Q: A loop arginine sits at this binding site, with a glutamate and a proline nearby. What are the proteins?

A: The target is a uracil-DNA glycosylase-like domain-containing protein from Bifidobacterium bifidum, and the binder is a nanobody, numbered sequentially along its chain. All structures and binding effects here are predicted, not measured.

Q: These are the starting sequences.

Target: MKTTFTPYDSDDVLTATVNGSGDESKITLSAQDSSNTGARIMRFATDLAARWKGAKAGAVIGGERTMWDMSEHVEHGFGPVWDSESRILVLGSMPSPKSRKAAFYYMHPQNRFWPVMQALFADPADPSDVTGDSLQSRRAFAMRHHIALWDVIASCDITGASDASIRNATPNDLTPLLRDAPIARIFTTGAKSAQLYRRLIEPRLAATGITIGMTPLPSTSPANASMRLPALIEAYRLAFQSAGALEMADETVTGL

Nanobody: QVKLEESGGGSVQAGGSLRLSCAASGHTSSFLDMGWFRQVPGKEREGVARILPARNFTWYADSVRDRFTISQDNAKNTVYLQMNSLKLEDTAIYYCTLISFRGSFRGGIADVWGQGTQVTVSS

Modelled complex:
Amino acid sequence: MKTTFTPYDSDDVLTATVNGSGDESKITLSAQDSSNTGARIMRFATDLAARWKGAKAGAVIGGERTMWDMSEHVEHGFGPVWDSESRILVLGSMPSPKSRKAAFYYMHPQNRFWPVMQALFADPADPSDVTGDSLQSRRAFAMRHHIALWDVIASCDITGASDASIRNATPNDLTPLLRDAPIARIFTTGAKSAQLYRRLIEPRLAATGITIGMTPLPSTSPANASMRLPALIEAYRLAFQSAGALEMADETVTGL
Amino acid sequence: QVKLEESGGGSVQAGGSLRLSCAASGHTSSFLDMGWFRQVPGKEREGVARILPARNFTWYADSVRDRFTISQDNAKNTVYLQMNSLKLEDTAIYYCTLISFRGSFRGGIADVWGQGTQVTVSS
């Protein structure tokens, strides 16, 4: 069994191979490198084992270690972006570390969210209608186009930006936002966001009497490498059009 | 194309009631807001009430909260404004509106406007 990870505060990429079963699994670390791979791997393995051994390592130096010891408790920290004109709500699971540091949504430079929103919502007749790169310009773009932003999770335990490592999640309460803004549809970005929404949000909304549909969207994170920007734009376009959030391309708009 | 036809306006004494109706015809989207604005001559149009037909969202201006009720009949594509405890200051032309991709309720910009119906409240 083979797992690849990047330590939170490291530029290094390591491949961890878990060998064995039951109580005695061994971790073998490797890196793609030249003829010096053996010595480099041993240095990384020694450092990693030292960090893991003290918490849960048991008696064997090459024993089973998980990355759960590197989890941290995080809080969302910066709240939703919305106003009384918001018509759709887009939810991720939890902001990435870069987004939390920047205190705004999808701020990782390689995240395709804002390019996708630019492609779908910007008025081609207005060159100033752009997402830009700053918090202020992106907030303005979202509000101008009636797009509310939040995440499913208010707080949780997480390792790095790994959605799969999310534990002990407390969801955000969507009820006040849904009562105060004309949100007609909720969209989730990424499979984990959709899973968490169905588990944590849907039952709570049902208990309040609010009825609203949710449409899952593919992740715009750079970790979703199989979907390039044009494919993401098309997938988002179809989902938004199908849910009535964008005009259909061949629709005759009468009455305007 | 979407068309809006208002009815139900008229004259009434203060303290009385009226019910305005707005029938929508044509194709509509689930993301469309419908609502009512009013305008006193010489003043800007003011938002009165809004409803999102696709779900149970409603909103009211503070000046009419608890006196006016907006509702819908999905089978007839009709939105109603029940106006109770009418006051002299409720005298205005009432416009039904439909807001979709290009409009803004707070901005007073609607994609479709009805022709308006006069409501006159007298003492």
């Amino acid at each position: 069994m083979k797992t690849t990870f990047t330590p939170y505060d490291s530029d290094d990429v390591l491949t961890a191979t878990v060998n064995g079963s039951g109580d005695e699994s061994k971790i073998t670390l490797s890196a793609q490198d030249s003829s010096n791979t053996g010595a480099r791997i041993m240095r990384f393995a020694t450092d990693l084992a030292a960090r893991w051994k003290g918490a849960k390592a048991g008696a064997v130096i090459g024993g089973e270690r998980t990355m759960w010891d590197m989890s941290e408790h995080v809080e969302h920290g910066f709240g939703p972006v919305w106003d009384s004109e918001s018509r759709i709500l887009v939810l991720g699971s939890m902001p990435s570390p870069k987004s939390r540091k920047a205190a705004f949504y999808y701020m990782h430079p390689q995240n395709r969210f804002w390019p996708v929103m630019q492609a779908l919502f910007a008025d081609p007749a207005d060159p100033s209608d752009v997402t830009g790169d700053s918090l202020q310009s992106r907030r303005a773009f979202a509000m101008r186009h009636h797009i509310a932003l939040w995440d499913v999770i208010a707080s949780c335990d997480i390792t790095g930006a790994s959605d799969a490592s999310i534990r002990n999640a407390t969801p955000n309460d969507l009820t006040p936002l849904l009562r105060d803004a004309p949100i007609a549809r909720i969209f989730t970005t990424g499979a984990k966001s959709a899973q968490l929404y169905r588990r944590l949000i849907e039952p709570r909304l049902a208990a309040t009497g609010i009825t609203i549909g949710m449409t899952p969207l593919p992740s715009t994170s750079p970790a979703n490498a199989s979907m390039r920007l044009p494919a993401l734009i098309e997938a988002y376009r179809l989902a938004f059009q199908s849910a009535g959030a964008l005009e259909m391309a061949d629709e005759t708009v009468t009455g305007l | 194309q979407v068309k809006l036809e208002e009815s139900g306006g008229g004259s009434v004494q203060a303290g009385g009631s009226l019910r305005l109706s707005c029938a929508a015809s044509g194709h509509t989207s689930s993301f469309l807001d419908m609502g009512w604005f009013r305008q006193v001559p010489g003043k800007e149009r003011e938002g009165v009430a809004r409803i999102l037909p696709a779900r149970n969202f409603t909103w009211y201006a503070d000046s009419v909260r608890d006196r006016f009720t907006i509702s819908q009949d999905n089978a007839k594509n009709t939105v109603y404004l029940q106006m109770n405890s009418l006051k002299l200051e409720d005298t205005a032309i009432y416009y039904c509106t439909l807001i979709s991709f290009r409009g803004s309720f707070r901005g007073g910009i609607a994609d479709v406007w009805g022709q308006g119906t006069q409501v006159t409240v007298s003492s």

Each design mutates the reference, the best nanobody so far. What do R50Y and S104H do?

A: Binder Arg50 in CDR2 salt-bridges to target Glu85, hydrogen-bonds to the Ser84 backbone and touches Pro182; Ser104 in CDR3 grazes Glu85. The pair is predicted to be tolerated, with no real change. Tyr50 keeps only Pro182, but the pose shifts and binder Trp59 reaches target Asp180, perhaps compensating. The reference stays.

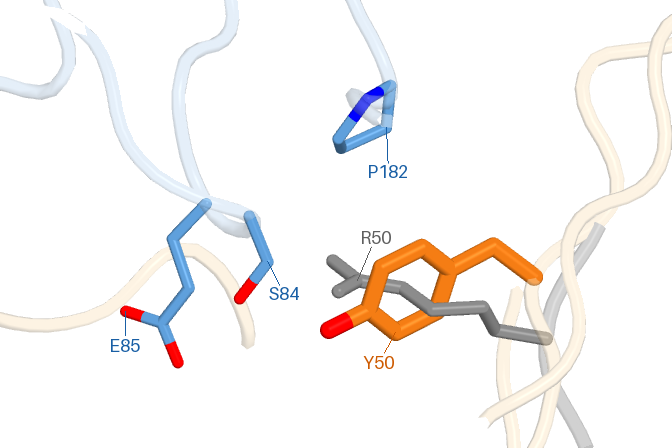
R50Y is shown near Ser84, Glu85 and Pro182, with the old side chain gray, the new orange and target residues blue. Dashes in these pictures mark polar contacts in a single prediction; only those that persist from model to model count as bonds in the text.

Q: What about F31Y and F101Y?

A: Phe31 in CDR1 lies against target Ala184, Arg185 and Ala243 to Ala245; Phe101 in CDR3 covers Ala245 to Glu247. This design is predicted to be advantageous and becomes the reference. Tyr31 touches fewer residues, while Tyr101 keeps its packing and adds hydrogen bonds to Glu247, a plausible source of the gain.

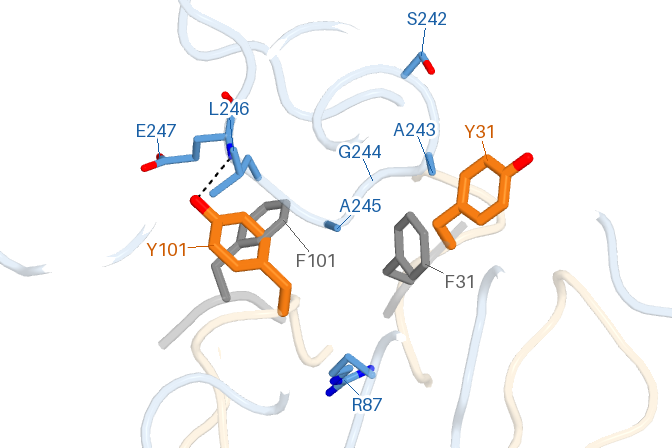
F31Y and F101Y are shown with target Arg87 and Ser242 to Glu247.

Q: And S29L, R55I, N56G and S104E?

A: In CDR2, Arg55 hydrogen-bonds to the backbone of target Leu178, Ala181 and Ile183, and Asn56 to that of Gly209. Ser104 grazes Glu85; Ser29 has no steady partner. The set is predicted to be severely damaging, leaving no reliable pose. Isoleucine cannot replace arginine's hydrogen bonds, which may contribute.

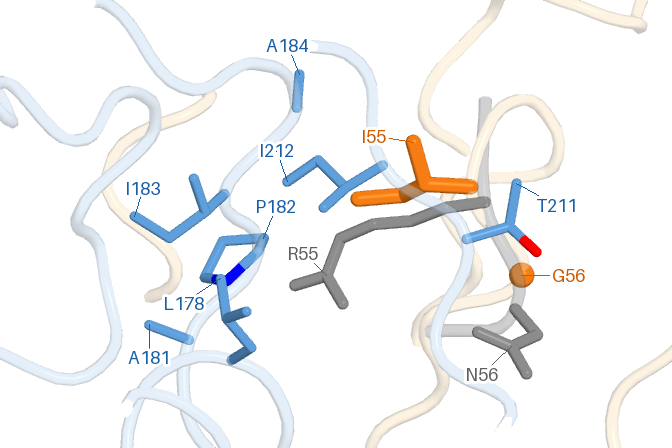
R55I and N56G are overlaid on the earlier pose near target Leu178 and Ala181 to Ala184.

Q: How do L32Y and L52F fare?

A: Leu32 in CDR1 lacks a steady contact; Leu52 in CDR2 rests on target Pro182 and Ala184. Together they are predicted to be damaging. Tyr32 brushes Arg87, Phe52 adds Ile183, and binder His27 leaves target Gly255. These small changes hardly explain the result.

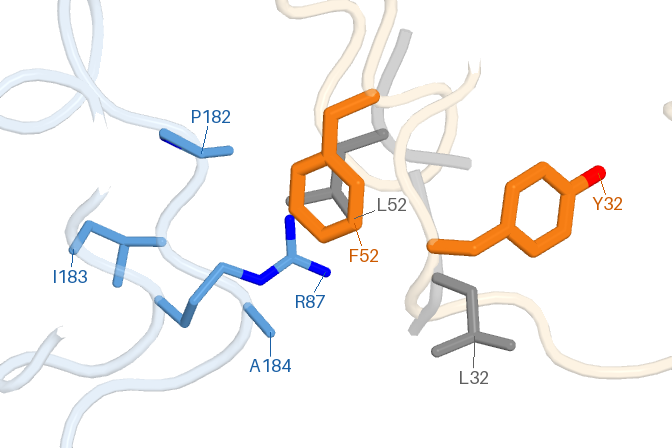
L52F and L32Y appear with target Arg87 and Pro182 to Ala184.

Q: Suppose L32Y and L52F come with F57L and G107R?

A: Phe57 in CDR2 spans target Arg179 to Pro182; Gly107 in CDR3 has no steady partner. This combination is predicted to be advantageous, and all four mutations enter the reference. Leu57 touches only Arg179, and binder Trp59 settles onto Asp180 and Ala181, perhaps using the vacated space. Arg107 makes no lasting contact, but its effect cannot be separated from Leu57's.

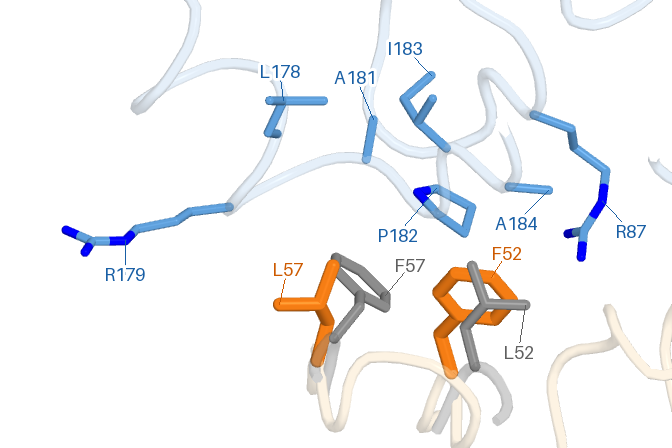
F57L and L52F appear near target Arg179 and Ala181 to Ala184.

Q: What happens with R55I and S104R?

A: Arg55 bonds to the backbone of target Leu178 and Ala181, and Ser104 now bonds to Glu85. The pair is predicted to be severely damaging, and no dependable pose emerges. R55I recurs, suggesting that those backbone bonds matter, though position 104 also changes both times.

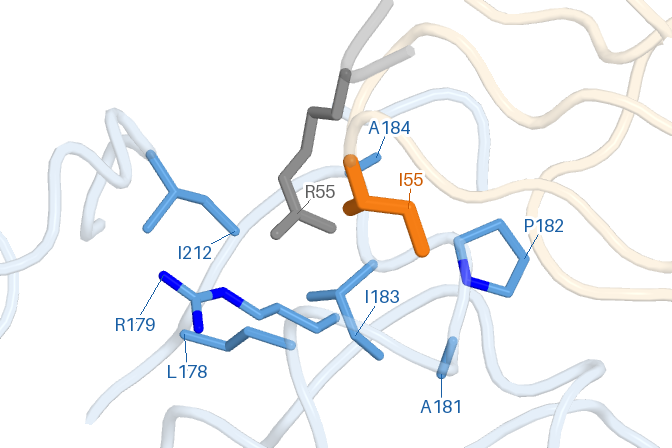
R55I is overlaid on the earlier pose near target Leu178, Ala181 and Ile183.

Q: And Y32I, L57F and Y101L?

A: Tyr32 brushes target Arg87, Leu57 touches Arg179, and Tyr101 covers Ala245 to Glu247. These are predicted to be heavily damaging. Ile32 has no steady partner and Phe57 spans Asp180 to Pro182. Leu101 misses Leu246 and Glu247, probably lacking a ring's reach.

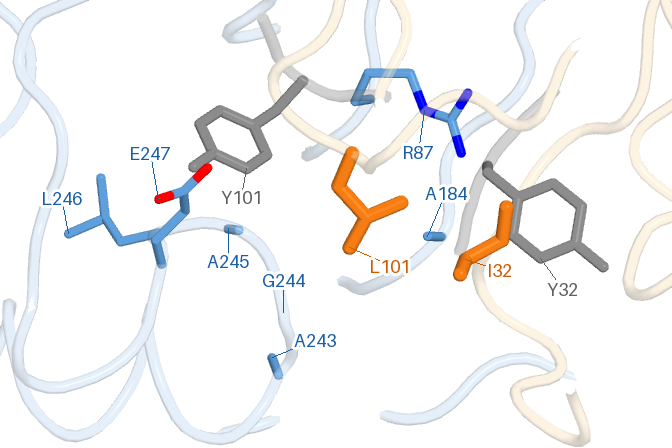
Y101L and Y32I appear with target Arg87 and Ala243 to Glu247.

Q: What of F52M, L57R, G103I and S104T?

A: Phe52 rests on target Pro182 and Ile183, and Leu57 on Arg179. Gly103 bonds through its backbone to His146, and Ser104 bonds to Glu85. The design is predicted to be severely damaging, with its placement uncertain. Arg57 might repel Arg179, or isoleucine might strain CDR3.

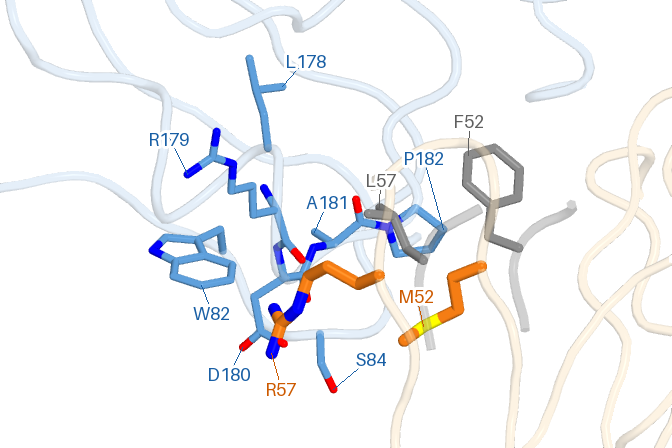
L57R and F52M are overlaid on the earlier pose near target Leu178 to Pro182.

Q: And L57R with F105I?

A: Leu57 touches target Arg179, while Phe105's backbone bonds to Glu85. This too is predicted to be severely damaging. No credible pose remains, consistent with repulsion between the arginines, although F105I could contribute.

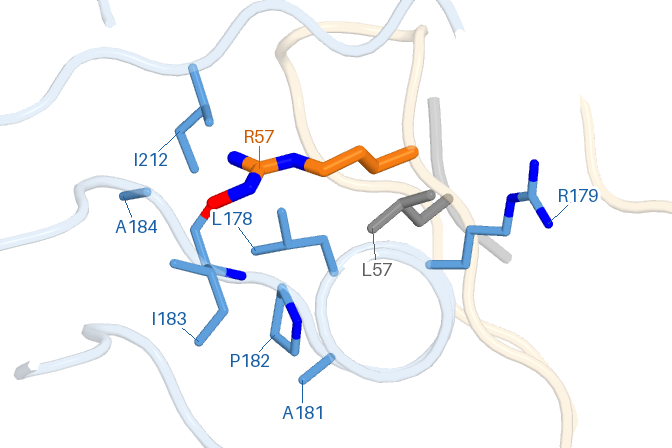
L57R is shown near target Leu178, Arg179 and Ala181.

Q: How about D33Y, F52L and R106W?

A: Asp33 in CDR1 salt-bridges to target Arg87, and Phe52 meets Pro182 and Ile183. Arg106 in CDR3 pairs with Asp83 and bonds through its backbone to Glu85. The trio is predicted to be damaging. Tyr33 touches Pro182, Leu52 trades Ile183 for Ala184, and Trp106 bonds to Ser84. Both salt bridges go, as does binder Trp59's bond to Asp180, so the cause is unclear.

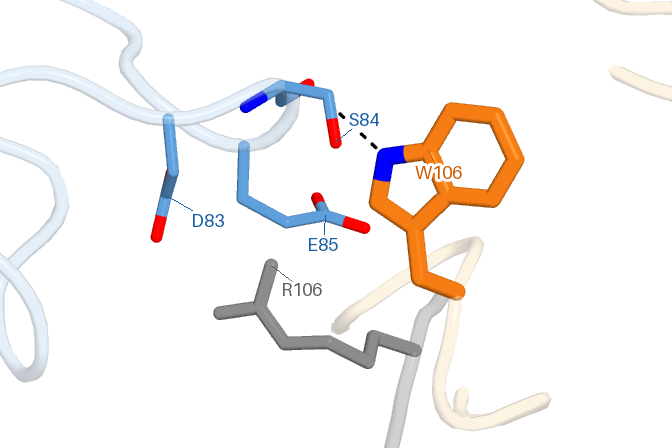
R106W is shown with target Asp83, Ser84 and Glu85.

Q: What do D33N and R102E do?

A: Asp33 pairs with target Arg87, and Arg102 in CDR3 with Glu247. The mutations are predicted to be severely damaging and give no trustworthy pose. Neither ion pair can form, and Glu102 would presumably repel Glu247.

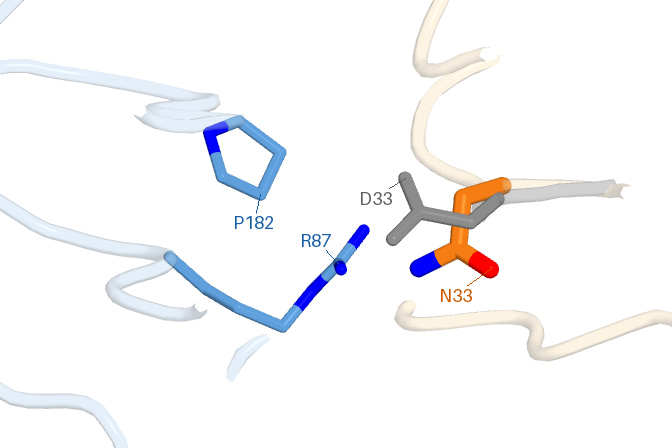
D33N is overlaid on the earlier pose near target Arg87 and Pro182.

Q: And F52L, L57F and Y101P?

A: Phe52 meets target Pro182 and Ile183, Leu57 meets Arg179, and Tyr101 covers Ala245 to Glu247. The combination is predicted to be damaging. Leu52 and Phe57 regain their original contacts, binder Trp59 leaves Asp180 and Ala181, and Pro101 only skims the target. Lost packing at 59 and 101 may be responsible.

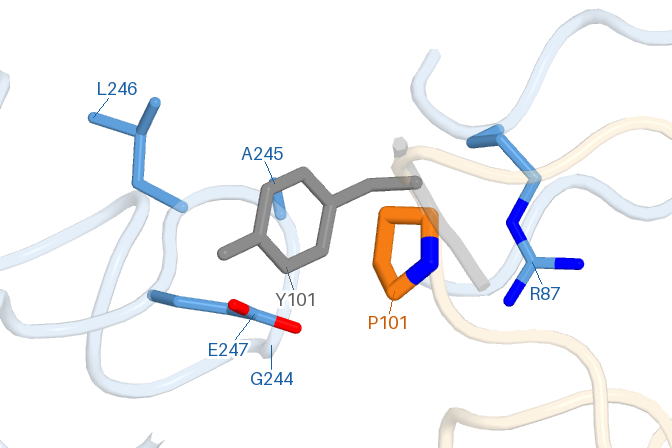
Y101P appears with target Arg87 and Gly244 to Glu247.

Q: What about Y31R, Y101I and R102S?

A: Tyr31 touches target Ala184 and Ala243 and bonds through its backbone to Arg87. Tyr101 and Arg102 both engage Glu247. This set is predicted to be strongly damaging. Arg31 keeps only Ala184, Ile101 touches Arg87 and Ala245, and Ser102 reduces a salt bridge to a hydrogen bond, likely loosening the hold on Glu247.

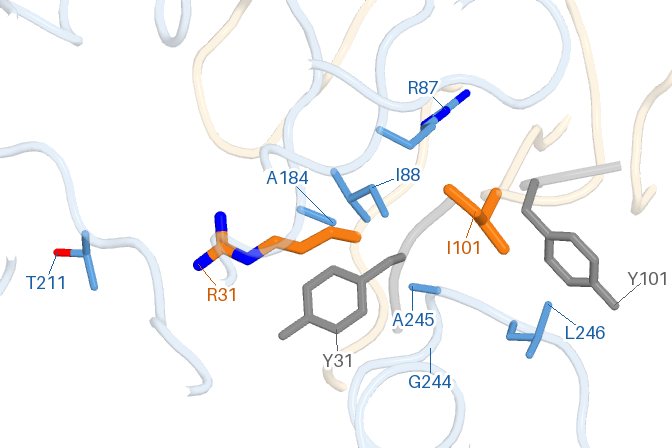
Y101I and Y31R appear near target Arg87, Ala184 and Gly244 to Leu246.

Q: And Y32L, F52L, L57F and Y101F?

A: Tyr32 brushes target Arg87, Phe52 and Leu57 flank the stretch from Arg179 to Ile183, and Tyr101 covers Ala245 to Glu247. Restoring these starting residues is predicted to be damaging. Phe101 keeps only Ala245, and binder Trp59 again loses Asp180 as Phe57 returns, either of which might explain it.

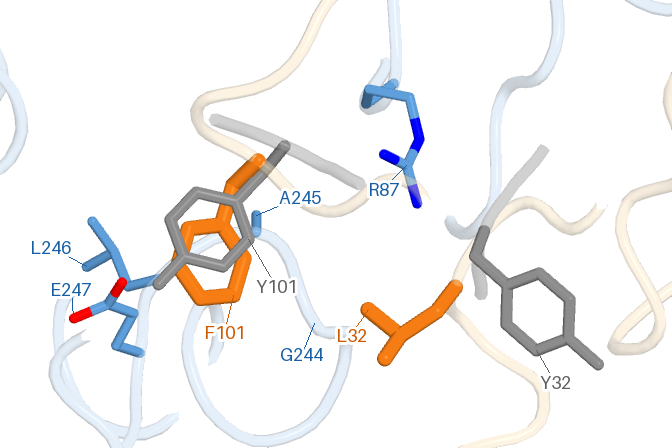
Y101F and Y32L appear with target Arg87 and Gly244 to Glu247.

Q: How do F52M and R106Y fare?

A: Phe52 rests on target Pro182 and Ile183; Arg106 engages Asp83 and Glu85. The pair is predicted to be severely damaging. Met52 keeps those contacts and adds Ala184, while Tyr106 trades the Asp83 salt bridge for a bond to Ser84. The contacts do not explain so large a decline.

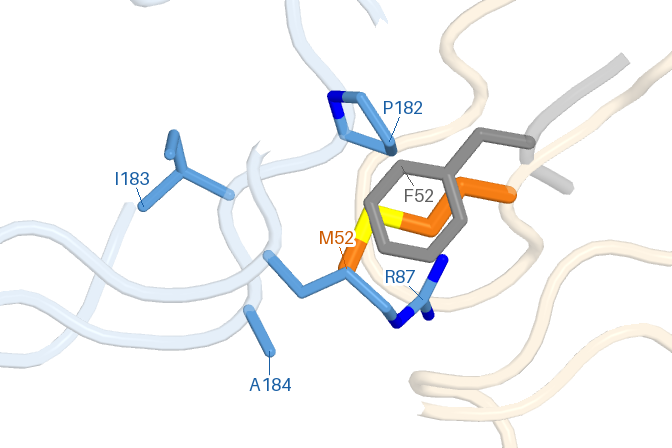
F52M appears with target Arg87 and Pro182 to Ala184.

Q: What about D33E, Y101F and R106S?

A: Asp33 pairs with target Arg87, Arg106 pairs with Asp83, and Tyr101 packs along Ala245 to Glu247, bonding to the latter's backbone. The design is predicted to be advantageous and becomes the reference. Glu33 touches Pro182, Ser106 bonds to Glu85, and Phe101 covers Gly244 to Glu247. The backbones of binder Ser100 and Phe101 now bond to Arg87. Both salt bridges vanish, so a better-seated CDR3 seems to outweigh them, though no mutation is isolated.

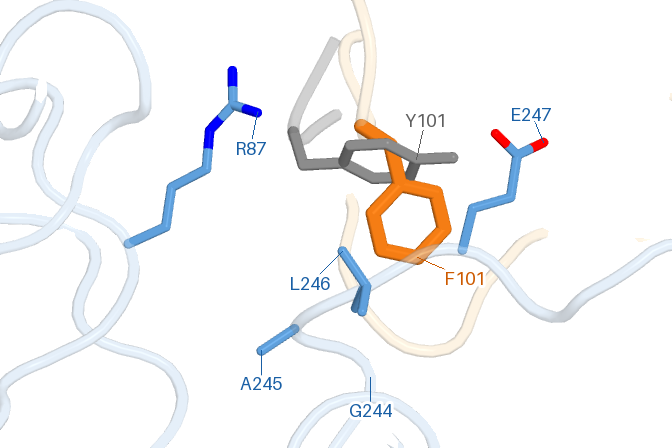
Y101F appears with target Arg87 and Gly244 to Glu247.

Q: And S30R, F101V and G103S?

A: Ser30 in CDR1 grazes target Ala243 and Gly244, Phe101 covers Gly244 to Glu247, and Gly103's backbone bonds to Arg87. These are predicted to be severely damaging. Arg30 skims Glu247, Ser103 turns to His146, and Val101 retains only Ala245, again suggesting that this position needs a ring.

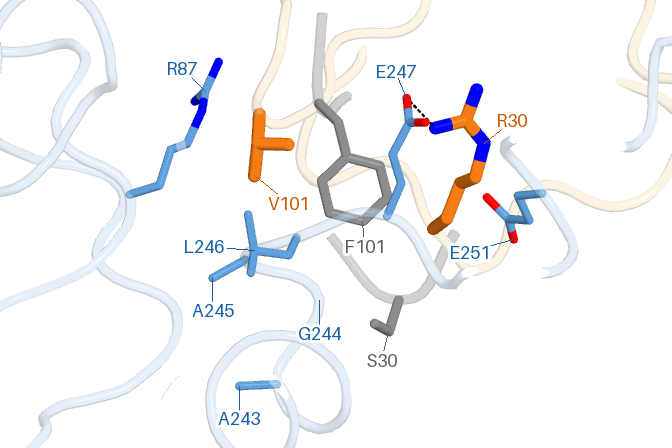
F101V and S30R appear near target Arg87 and Ala243 to Glu247.

Q: Which design is best overall?

A: The reference carrying F31Y, L32Y, D33E, L52F, F57L, R106S and G107R, predicted to be far better than the start, with a confidently modelled interface.

Its sequence: QVKLEESGGGSVQAGGSLRLSCAASGHTSSYYEMGWFRQVPGKEREGVARIFPARNLTWYADSVRDRFTISQDNAKNTVYLQMNSLKLEDTAIYYCTLISFRGSFSRGIADVWGQGTQVTVSS

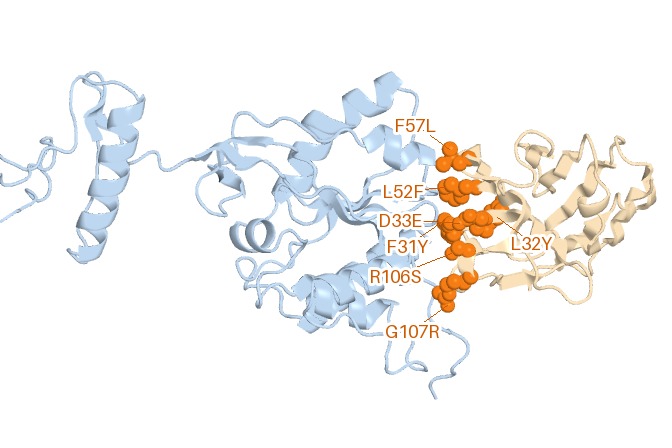
The whole complex shows the target in pale blue, the binder in pale orange and mutated side chains as orange spheres.

Q: What does this target want from a binder?

A: The predictions favor an aromatic residue at binder 101 along target Gly244 to Glu247, with Arg102 pairing with Glu247. CDR3's backbone should bond to target Arg87 and Glu85, aided by serines at 104 and 106 beside Glu85. In CDR2, they favor Arg55 bonding to the backbone of target Leu178, Ala181 and Ile183, and Phe52 on Pro182, accompanied by Leu57 and by Trp59 on Asp180. Binder Tyr31 rests on target Arg87 and Ala184.

Judging from combined mutations, they disfavor aliphatic residues at binder 101, isoleucine at 55, arginine at 57, methionine at 52, glutamate at 102, rings at 106 and replacing Gly103.